# Reading a minibinder's interface with an Lrp/AsnC regulator

The starting design is a 64-residue helical minibinder set against an Lrp/AsnC family transcriptional regulator from Bacillota. Nothing here is measured: all structures and effects on binding are computed predictions.

Target sequence: MICLQSGGAIEGKIVELIGEYGALQMEQLQRYFSIEDTQMEKIIRKLVKKGRLVSDKENGYIKAFEQKTYDEGLAQCFWVVLDLKEAIEFHAVGRYPLLIAVYADGEAYEIYSCKKGDEMFLCHVIERLQEKVQGKVLIVLEDTEQIGKLQGINCIFCTVSREGEVRYYESSAVSTEAEPPA

Starting design: MTEEEIDERAKELLEELKRGKREGKSKEYLFKLKLEMINFFIEYPDQSEKLEEYFREFFKVYDS

Folding the sequences together gives this model.
């Protein structure tokens, strides 16, 4: 679990964040810590030289260790965390389909990932959890066509572009940032 | 894990939550317990009445 109010040196915080998520992109690290790309590159190079992190330049990820397979779905959901960053008190990696749990401004957020073909499974999971668990539900989709298969869920749907741009679609008739699919 | 081990772990999480609330543990500590319980419920779908009961009681205590 990552707590934004915790103290410590920036290098330790970077290692801790990547340890929680397994692998993240350089741009995600830059945005999370609000550090310029040149300075972040220097810090990451130092941590890699020390053996604290591994750079996967071929795929564009900074990893916790060499054998770590990165989870593209989890990394995609992390862009949603970045949109909430200013309000976040703590966040943690969960278990598919609930990939990220966030506490921000006194509110609990549950960030789900929905792979194509898993819509019925996700509906079942969310229905059981929403009965007992309080929190705002965000569902990161691979494609907006999945929305029709997730009807009846009180949530906000999200899509994430290759550049990390998050678009939001409400399950109601009113959308706050409705955009064409990316 | 066996059904008995699953039920015992869920019971441990519930008791840890109750203790944490009594002792005034941080929101971060309690949030971690919440996430562990949710992950447990997702990994081991309701196969016993005990697990479902522990899950229900957990969130009743958490929200109180």
């Amino acid at each position: 679990m990552i707590c934004l109010q915790s103290g410590g040196a920036i290098e330790g915080k970077i290692v801790e964040l990547i340890g929680e998520y397994g692998a993240l992109q350089m741009e995600q690290l830059q945005r999370y810590f609000s550090i310029e790309d040149t300075q972040m590159e220097k810090i990451i190079r130092k941590l890699v030289k020390k053996g604290r992190l591994v750079s996967d330049k071929e795929n564009g990820y900074i990893k916790a260790f060499e054998q770590k397979t990165y989870d593209e779905g989890l990394a995609q959901c992390f862009w949603v965390v970045l949109d909430l960053k200013e309000a976040i008190e703590f966040h943690a990696v969960g278990r598919y389909p609930l990939l990220i749990a966030v506490y921000a401004d006194g509110e609990a957020y549950e960030i789900y990932s929905c792979k194509k073909g898993d819509e019925m499974f996700l509906c079942h999971v969310i229905e059981r959890l929403q009965e007992k668990v309080q929190g705002k539900v965000l569902i990161v989709l691979e494609d907006t066509e999945q929305i029709g298969k997730l009807q009846g869920i009180n949530c906000i749907f999200c899509t994430v572009s290759r550049e990390g741009e998050v678009r939001y679609y409400e399950s109601s008739a009113v959308s706050t940032e409705a955009e064409p699919p990316a | 894990m066996t059904e008995e081990e699953i039920d015992e772990r869920a019971k441990e999480l519930l008791e840890e939550l109750k203790r944490g609330k009594r002792e005034g543990k941080s929101k971060e500590y309690l949030f971690k317990l919440k996430l562990e319980m949710i992950n447990f419920f997702i990994e081991y779908p309701d196969q016993s009445e005990k697990l479902e009961e522990y899950f229900r009681e957990f969130f009743k205590v958490y929200d109180s």

Binder helix 2 supplies most of the interface. Its F31 and L35 lie on the target's strands around F90, A92 and A101, its N39 and E43 meet the target's loop at R95, and its I38, F41 and I42 gather around L129 on a target helix. Binder helix 3 runs past target K132 and V133.

Each candidate is made from the best design so far, called the template, and compared with it.

## Helix 3 beside target K132

F55V shrinks a binder phenylalanine that touches target L129 and K132. The variant shows essentially unchanged predicted binding, and the template stays. Valine reaches only K132, which suggests that the L129 contact is dispensable here.

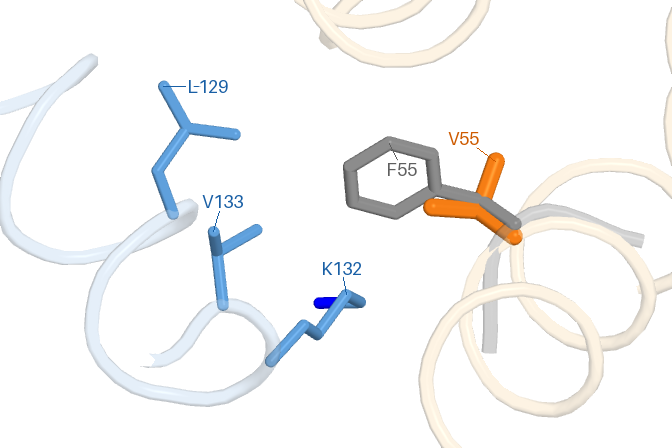
F55V beside target L129, K132 and V133, with the old side chain gray, the new one orange and the target's residues blue. Throughout, dashed lines are the polar contacts of just the one model drawn; some don't hold up in repeat predictions, and the text doesn't count them.

R56E reverses the charge of a binder residue resting against target K132. The variant is predicted to bind the target better and becomes the template. Glutamate still leans on K132, while binder E36 gains a salt bridge to target R95 and binder L35 and I38 reach target L98. Removing a positive charge beside a lysine plausibly helps, although no salt bridge appears at position 56.

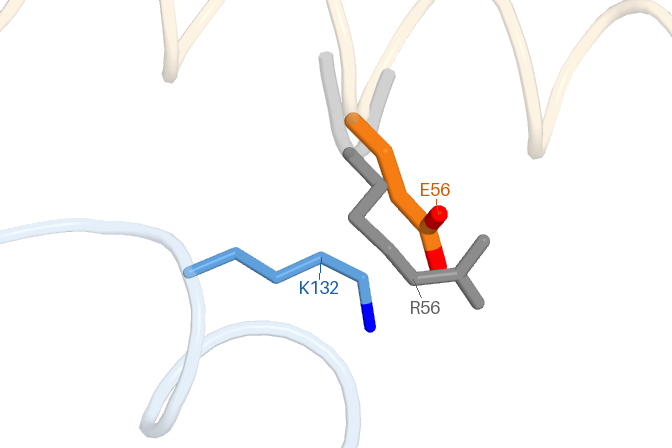
R56E next to target K132.

## Helix 2 on the target's strands

K27M/F31I/F55Y alters binder K27, which touches target F90; F31, which covers target F90 and A101 through Y103; and F55, which meets target L129, K132 and V133. The variant is expected to associate far less readily than the template and is dropped. Methionine shifts to target Y103, isoleucine loses target A101 and V102, and tyrosine finds no lasting contact. Poorer hydrophobic packing is a likely cause, but no single change can be blamed.

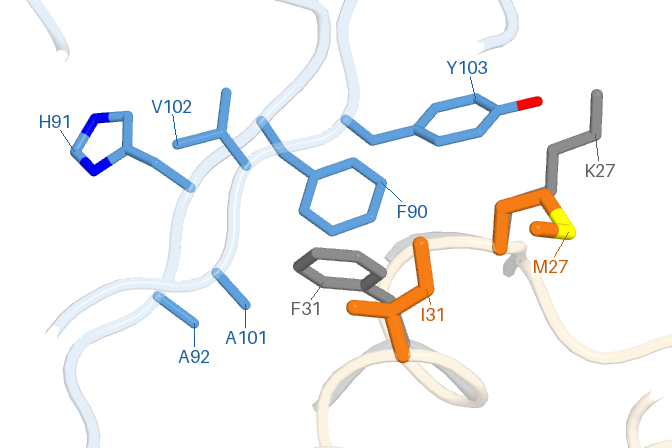
F31I and K27M near target F90, A92, A101, V102 and Y103.

E28L replaces a binder glutamate lying against target F90. Swapping in leucine is predicted to leave a far weaker binder, so the template stands. The complex has no reliable modelled arrangement, leaving no contacts to explain the result.

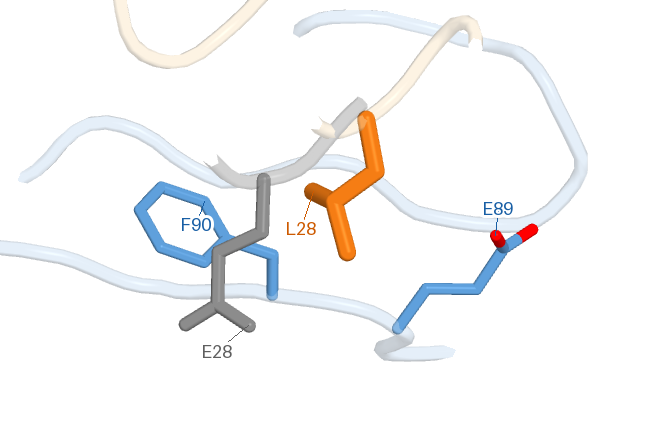
E28L beside target E89 and F90.

E28F puts an aromatic ring at the same position beside target F90. Bearing it, the binder is expected to bind far less strongly, and glutamate stays. The ring touches target M1, C3 and F90, but binder L35 loses target L98 and binder E36 loses its bridge to target R95. Together with the leucine result, this suggests that position 28 favors a polar or acidic side chain.

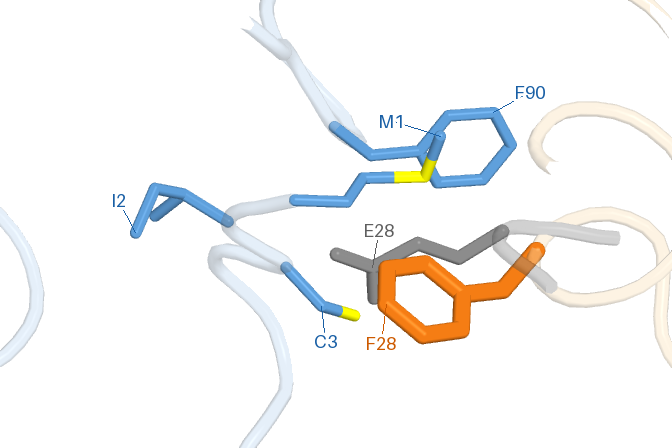
E28F with target M1, I2, C3 and F90.

## Around the target's helix and loops

F59M exchanges the binder ring touching target V133 for a flexible, still hydrophobic chain. Against the template, the variant wins on predicted affinity and is carried forward. Methionine also touches V133, so the contacts do not explain the gain; it may simply fit more comfortably.

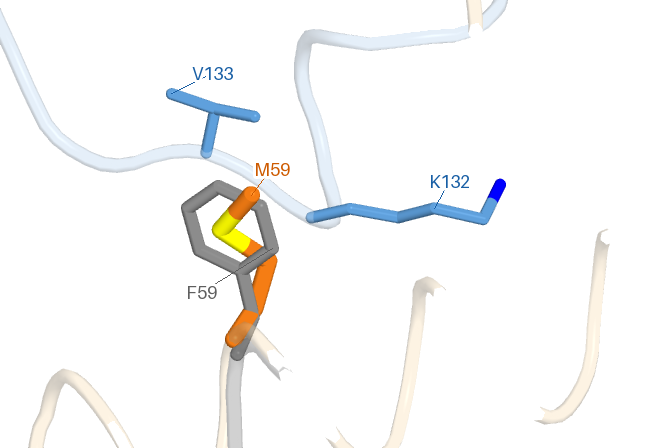
F59M beside target K132 and V133.

I42R places a charge where binder isoleucine nestles among target P97, V125 and L129. The variant shows far poorer computed binding and is set aside. Arginine keeps those neighbors and hydrogen-bonds to the backbone of target R95 and Y96, but sits near R95's positive charge. Repulsion and the cost of burying a charge probably outweigh the new bonds.

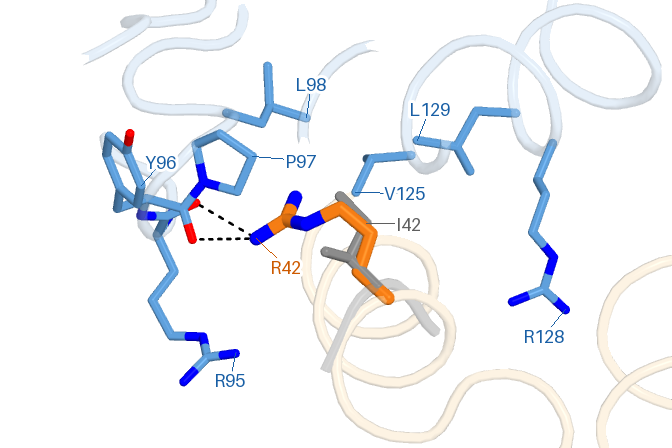
I42R among target R95, Y96, P97, V125 and L129.

F40W enlarges a binder ring that only grazes target R95. The variant is predicted to bind about as well, and the template is unchanged. Tryptophan makes the same marginal contact, so its extra surface probably goes unused.

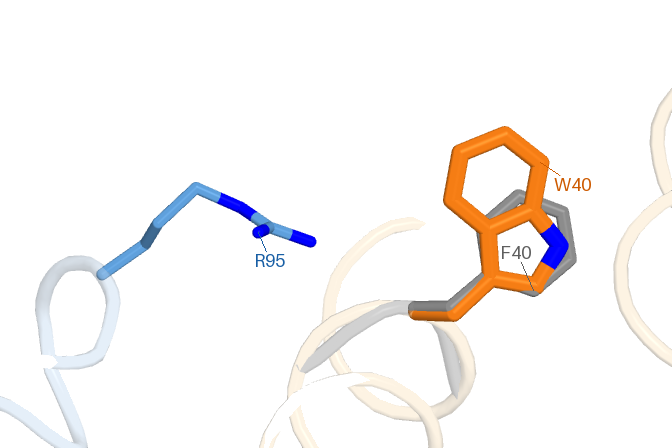
F40W near target R95.

## The edges of the interface

K27W replaces a binder lysine lying along target F90 and Y103. The variant is modelled to associate less readily and is not kept. Tryptophan retains both neighbors and adds target E89, while binder K32 loses target A92. A flexible, positive side chain may suit this spot near an acidic residue better than a bulky ring.

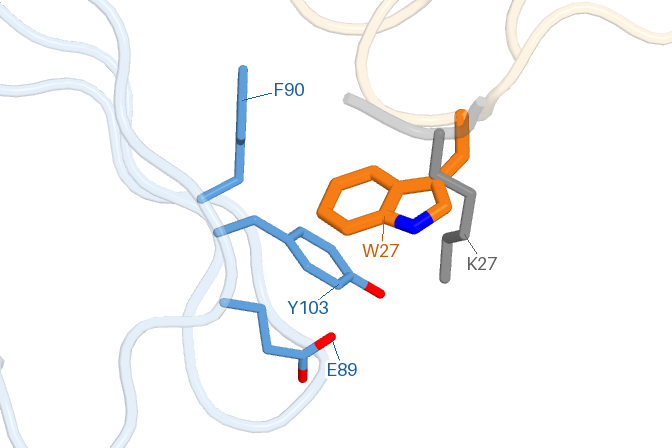
K27W with target E89, F90 and Y103.

M59E introduces an acid where binder methionine meets target V133. The swap is expected to give a weaker binder, so methionine remains. Glutamate only brushes target K132 and V133, although binder E52 and E56 now form salt bridges with K132. Those bridges apparently do not repay the lost hydrophobic contact.

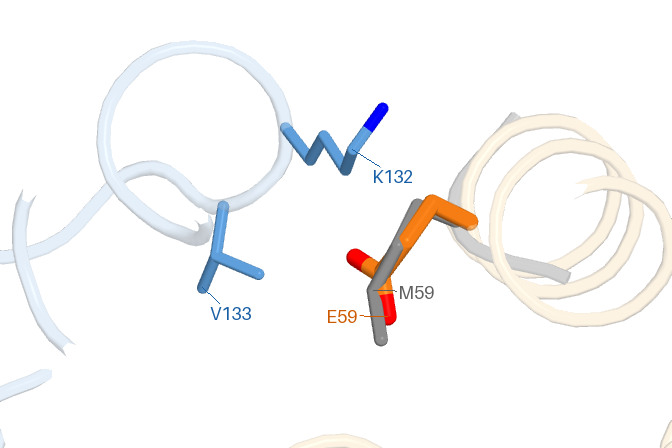
M59E near target K132 and V133.

## The binder's aromatic contacts and their surroundings

F55W enlarges the binder ring set against target L129, K132 and V133. With this change, the binder is predicted to bind far less strongly, and the template holds. Tryptophan keeps only K132, and across the interface binder F31 loses target V102 and binder L35 loses target L98. Since valine is tolerated without reaching L129, excess bulk shifting the binder is the likelier cause.

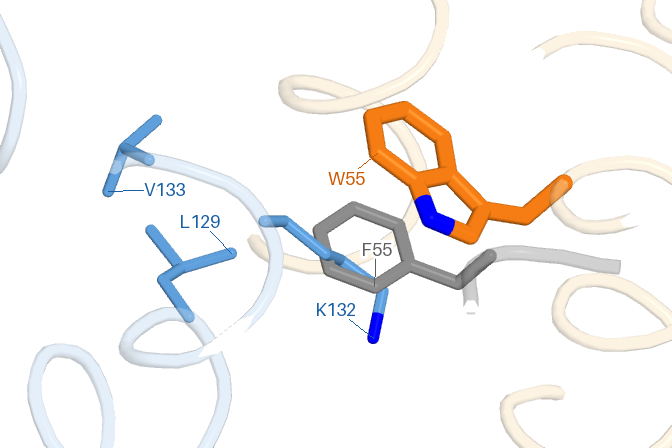
F55W beside target L129, K132 and V133.

F31Y adds a hydroxyl to the binder ring covering target F90, A101, V102 and Y103. The variant loses heavily on predicted affinity and is discarded. Tyrosine trades target Y103 for A108 and hydrogen-bonds to the backbone of target V102. A buried hydroxyl must shed its water and find room, and this bond may not cover the cost.

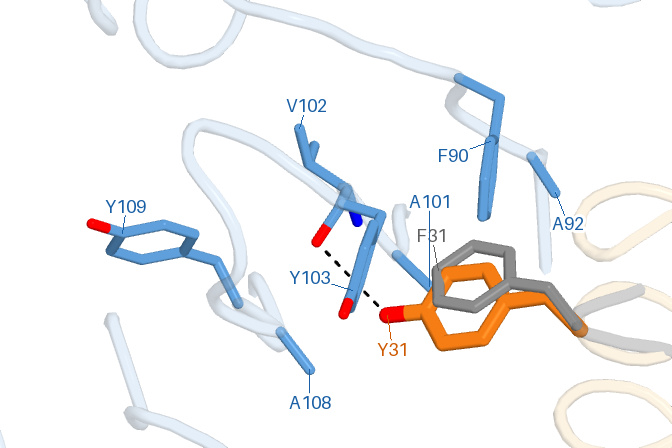
F31Y among target F90, A101, V102, Y103 and A108.

K34R/P45A/F55M changes binder K34, which skims target A108 and Q134; P45, which skims target R128; and F55, which rests on target L129, K132 and V133. The variant shows better predicted binding and becomes the template. Arginine forms a salt bridge with target E110 and a hydrogen bond to the backbone of target Q134. Alanine's backbone hydrogen-bonds to target R128, while methionine touches only target K132. Binder I42 also reaches target L98 and Y112. New polar bonds and closer seating of helix 2 could both contribute, but the changes are not tested separately.

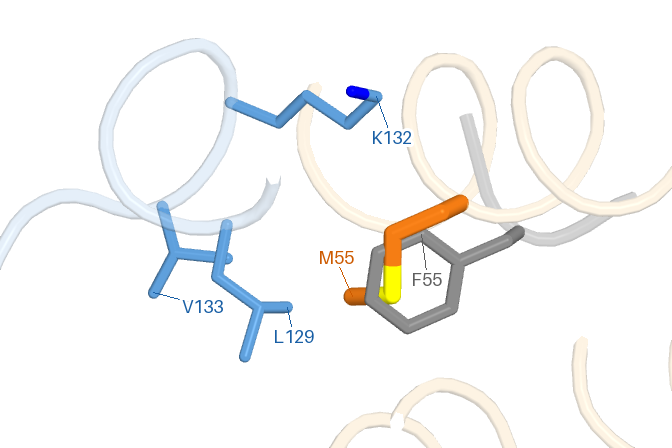
F55M with target L129, K132 and V133.

## Helix 2 along the target's R95 loop

N39F replaces a binder asparagine that touches target R95 and hydrogen-bonds to the backbone of target R95 and L98. The variant is predicted to bind the target worse, so asparagine stays. The ring lies against target G94, R95 and L98, while binder L35 loses target A92 and G94. Phenylalanine cannot supply the amide's hydrogen bonds, which probably contributes to the decline.

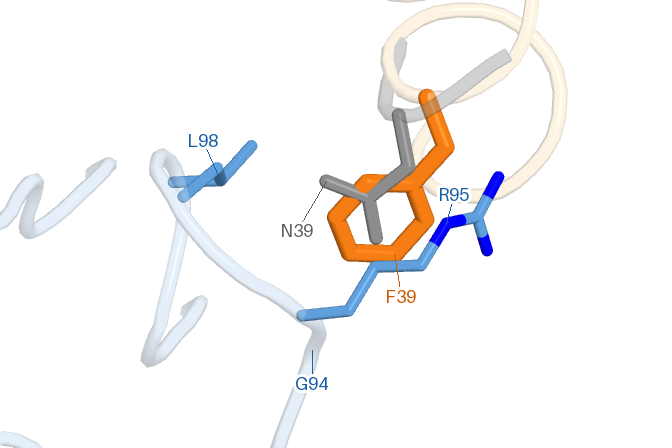
N39F beside target G94, R95 and L98.

E36A trims a binder glutamate that forms a salt bridge with target R95. The variant is expected to associate about as readily as the template, which is retained. Alanine has no persistent target contact. The bridge seems to add little, perhaps because binder E43 also pairs with R95.

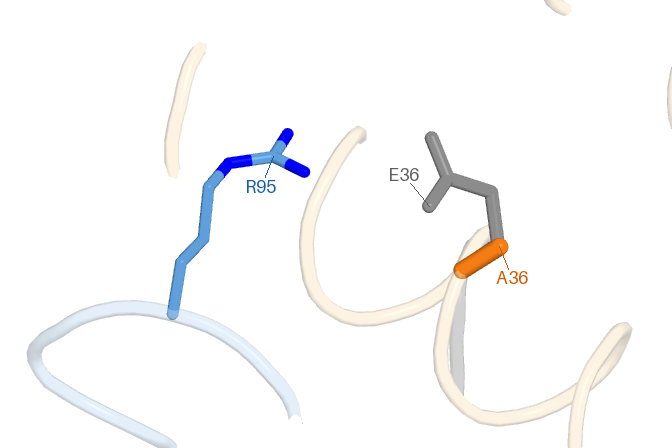
E36A near target R95.

E36W/I42K/E43D alters both binder glutamates paired with target R95, along with binder I42, now enclosed by target P97, L98, Y112, F121, V125 and L129. These swaps are predicted to leave a far weaker binder and are not adopted. Tryptophan finds no stable partner, while aspartate keeps its salt bridge. Lysine bonds to the backbone of target Y96, but retains only P97 and V125 from the pocket and approaches R95's like charge. Binder N39 also loses its hydrogen bonds to the loop. The resemblance to I42R makes lysine a suspect, though its effect is not isolated.

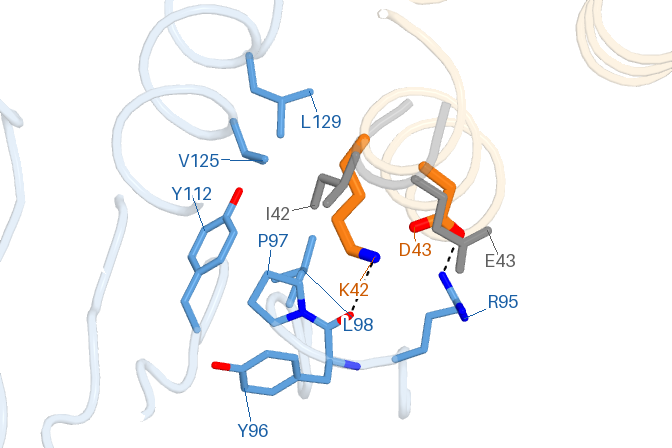
I42K and E43D with target R95, Y96, P97, L98, Y112, V125 and L129.

F40W is now made on the current template, where binder F40 still only grazes target R95. Bearing tryptophan, the binder is computed to bind with much the same strength, and the change is not kept. The contact remains marginal, so this position probably still lies outside the working interface.

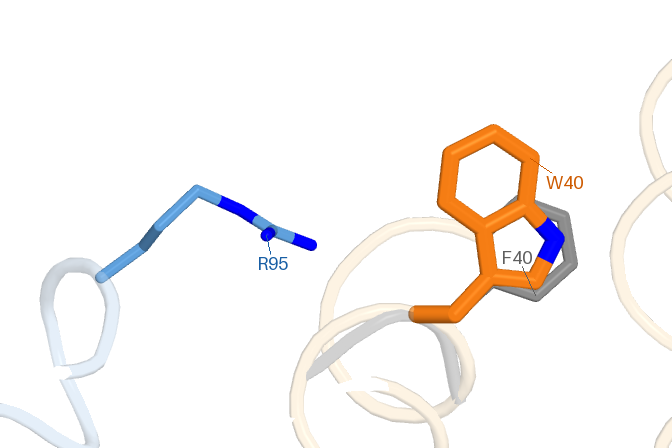
F40W beside target R95.

F40T replaces that same binder ring near target R95 with a small polar side chain. The variant roughly ties on predicted affinity, and the template stays. Threonine likewise just brushes R95, suggesting that size and aromaticity matter little here.

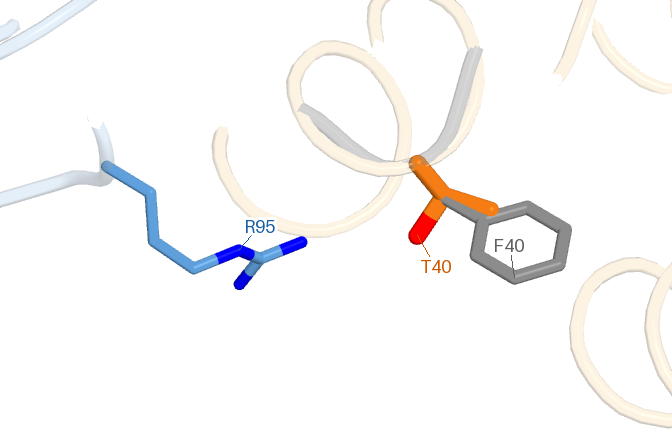
F40T beside target R95.

## The interface as a whole

The best design in the series carries K34R/P45A/F55M/R56E/F59M. It is predicted to bind far better than the start, and its interface is modelled with confidence.

Final design: MTEEEIDERAKELLEELKRGKREGKSKEYLFKLRLEMINFFIEYADQSEKLEEYMEEFMKVYDS

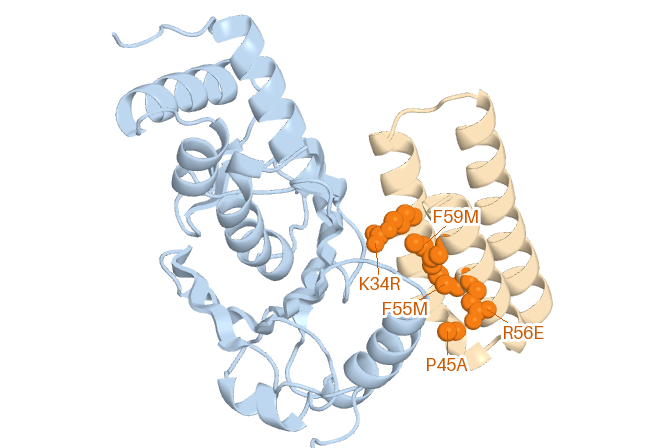
The whole final complex, with the target pale blue, the binder pale orange and side chains that differ from the start as orange spheres.

The predictions favor a hydrophobic face on binder helix 2, with phenylalanine at 31 over the target's strands and isoleucine at 42 in the pocket between the target's loop and helix. Binder L35, I38 and F41 complete that face, though they are not varied. Around it, the favored binder residues are lysine at 27, glutamate at 28 and an asparagine at 39 that bonds to the target's backbone. On helix 3, glutamate suits position 56 beside target K132, and methionine suits 59 against target V133. Binder R34, A45 and M55 are favored as a group, while positions 36 and 40 tolerate the single changes tried.

The changes to avoid in the binder, by these predictions, are a positive charge at 42, a hydroxyl on the ring at 31, large hydrophobic residues at 28, tryptophan at 27 or 55, phenylalanine at 39 and an acid at 59. Several of these add contacts yet lower predicted affinity, so a side chain's size and polarity appear to matter more than how much of the target it reaches.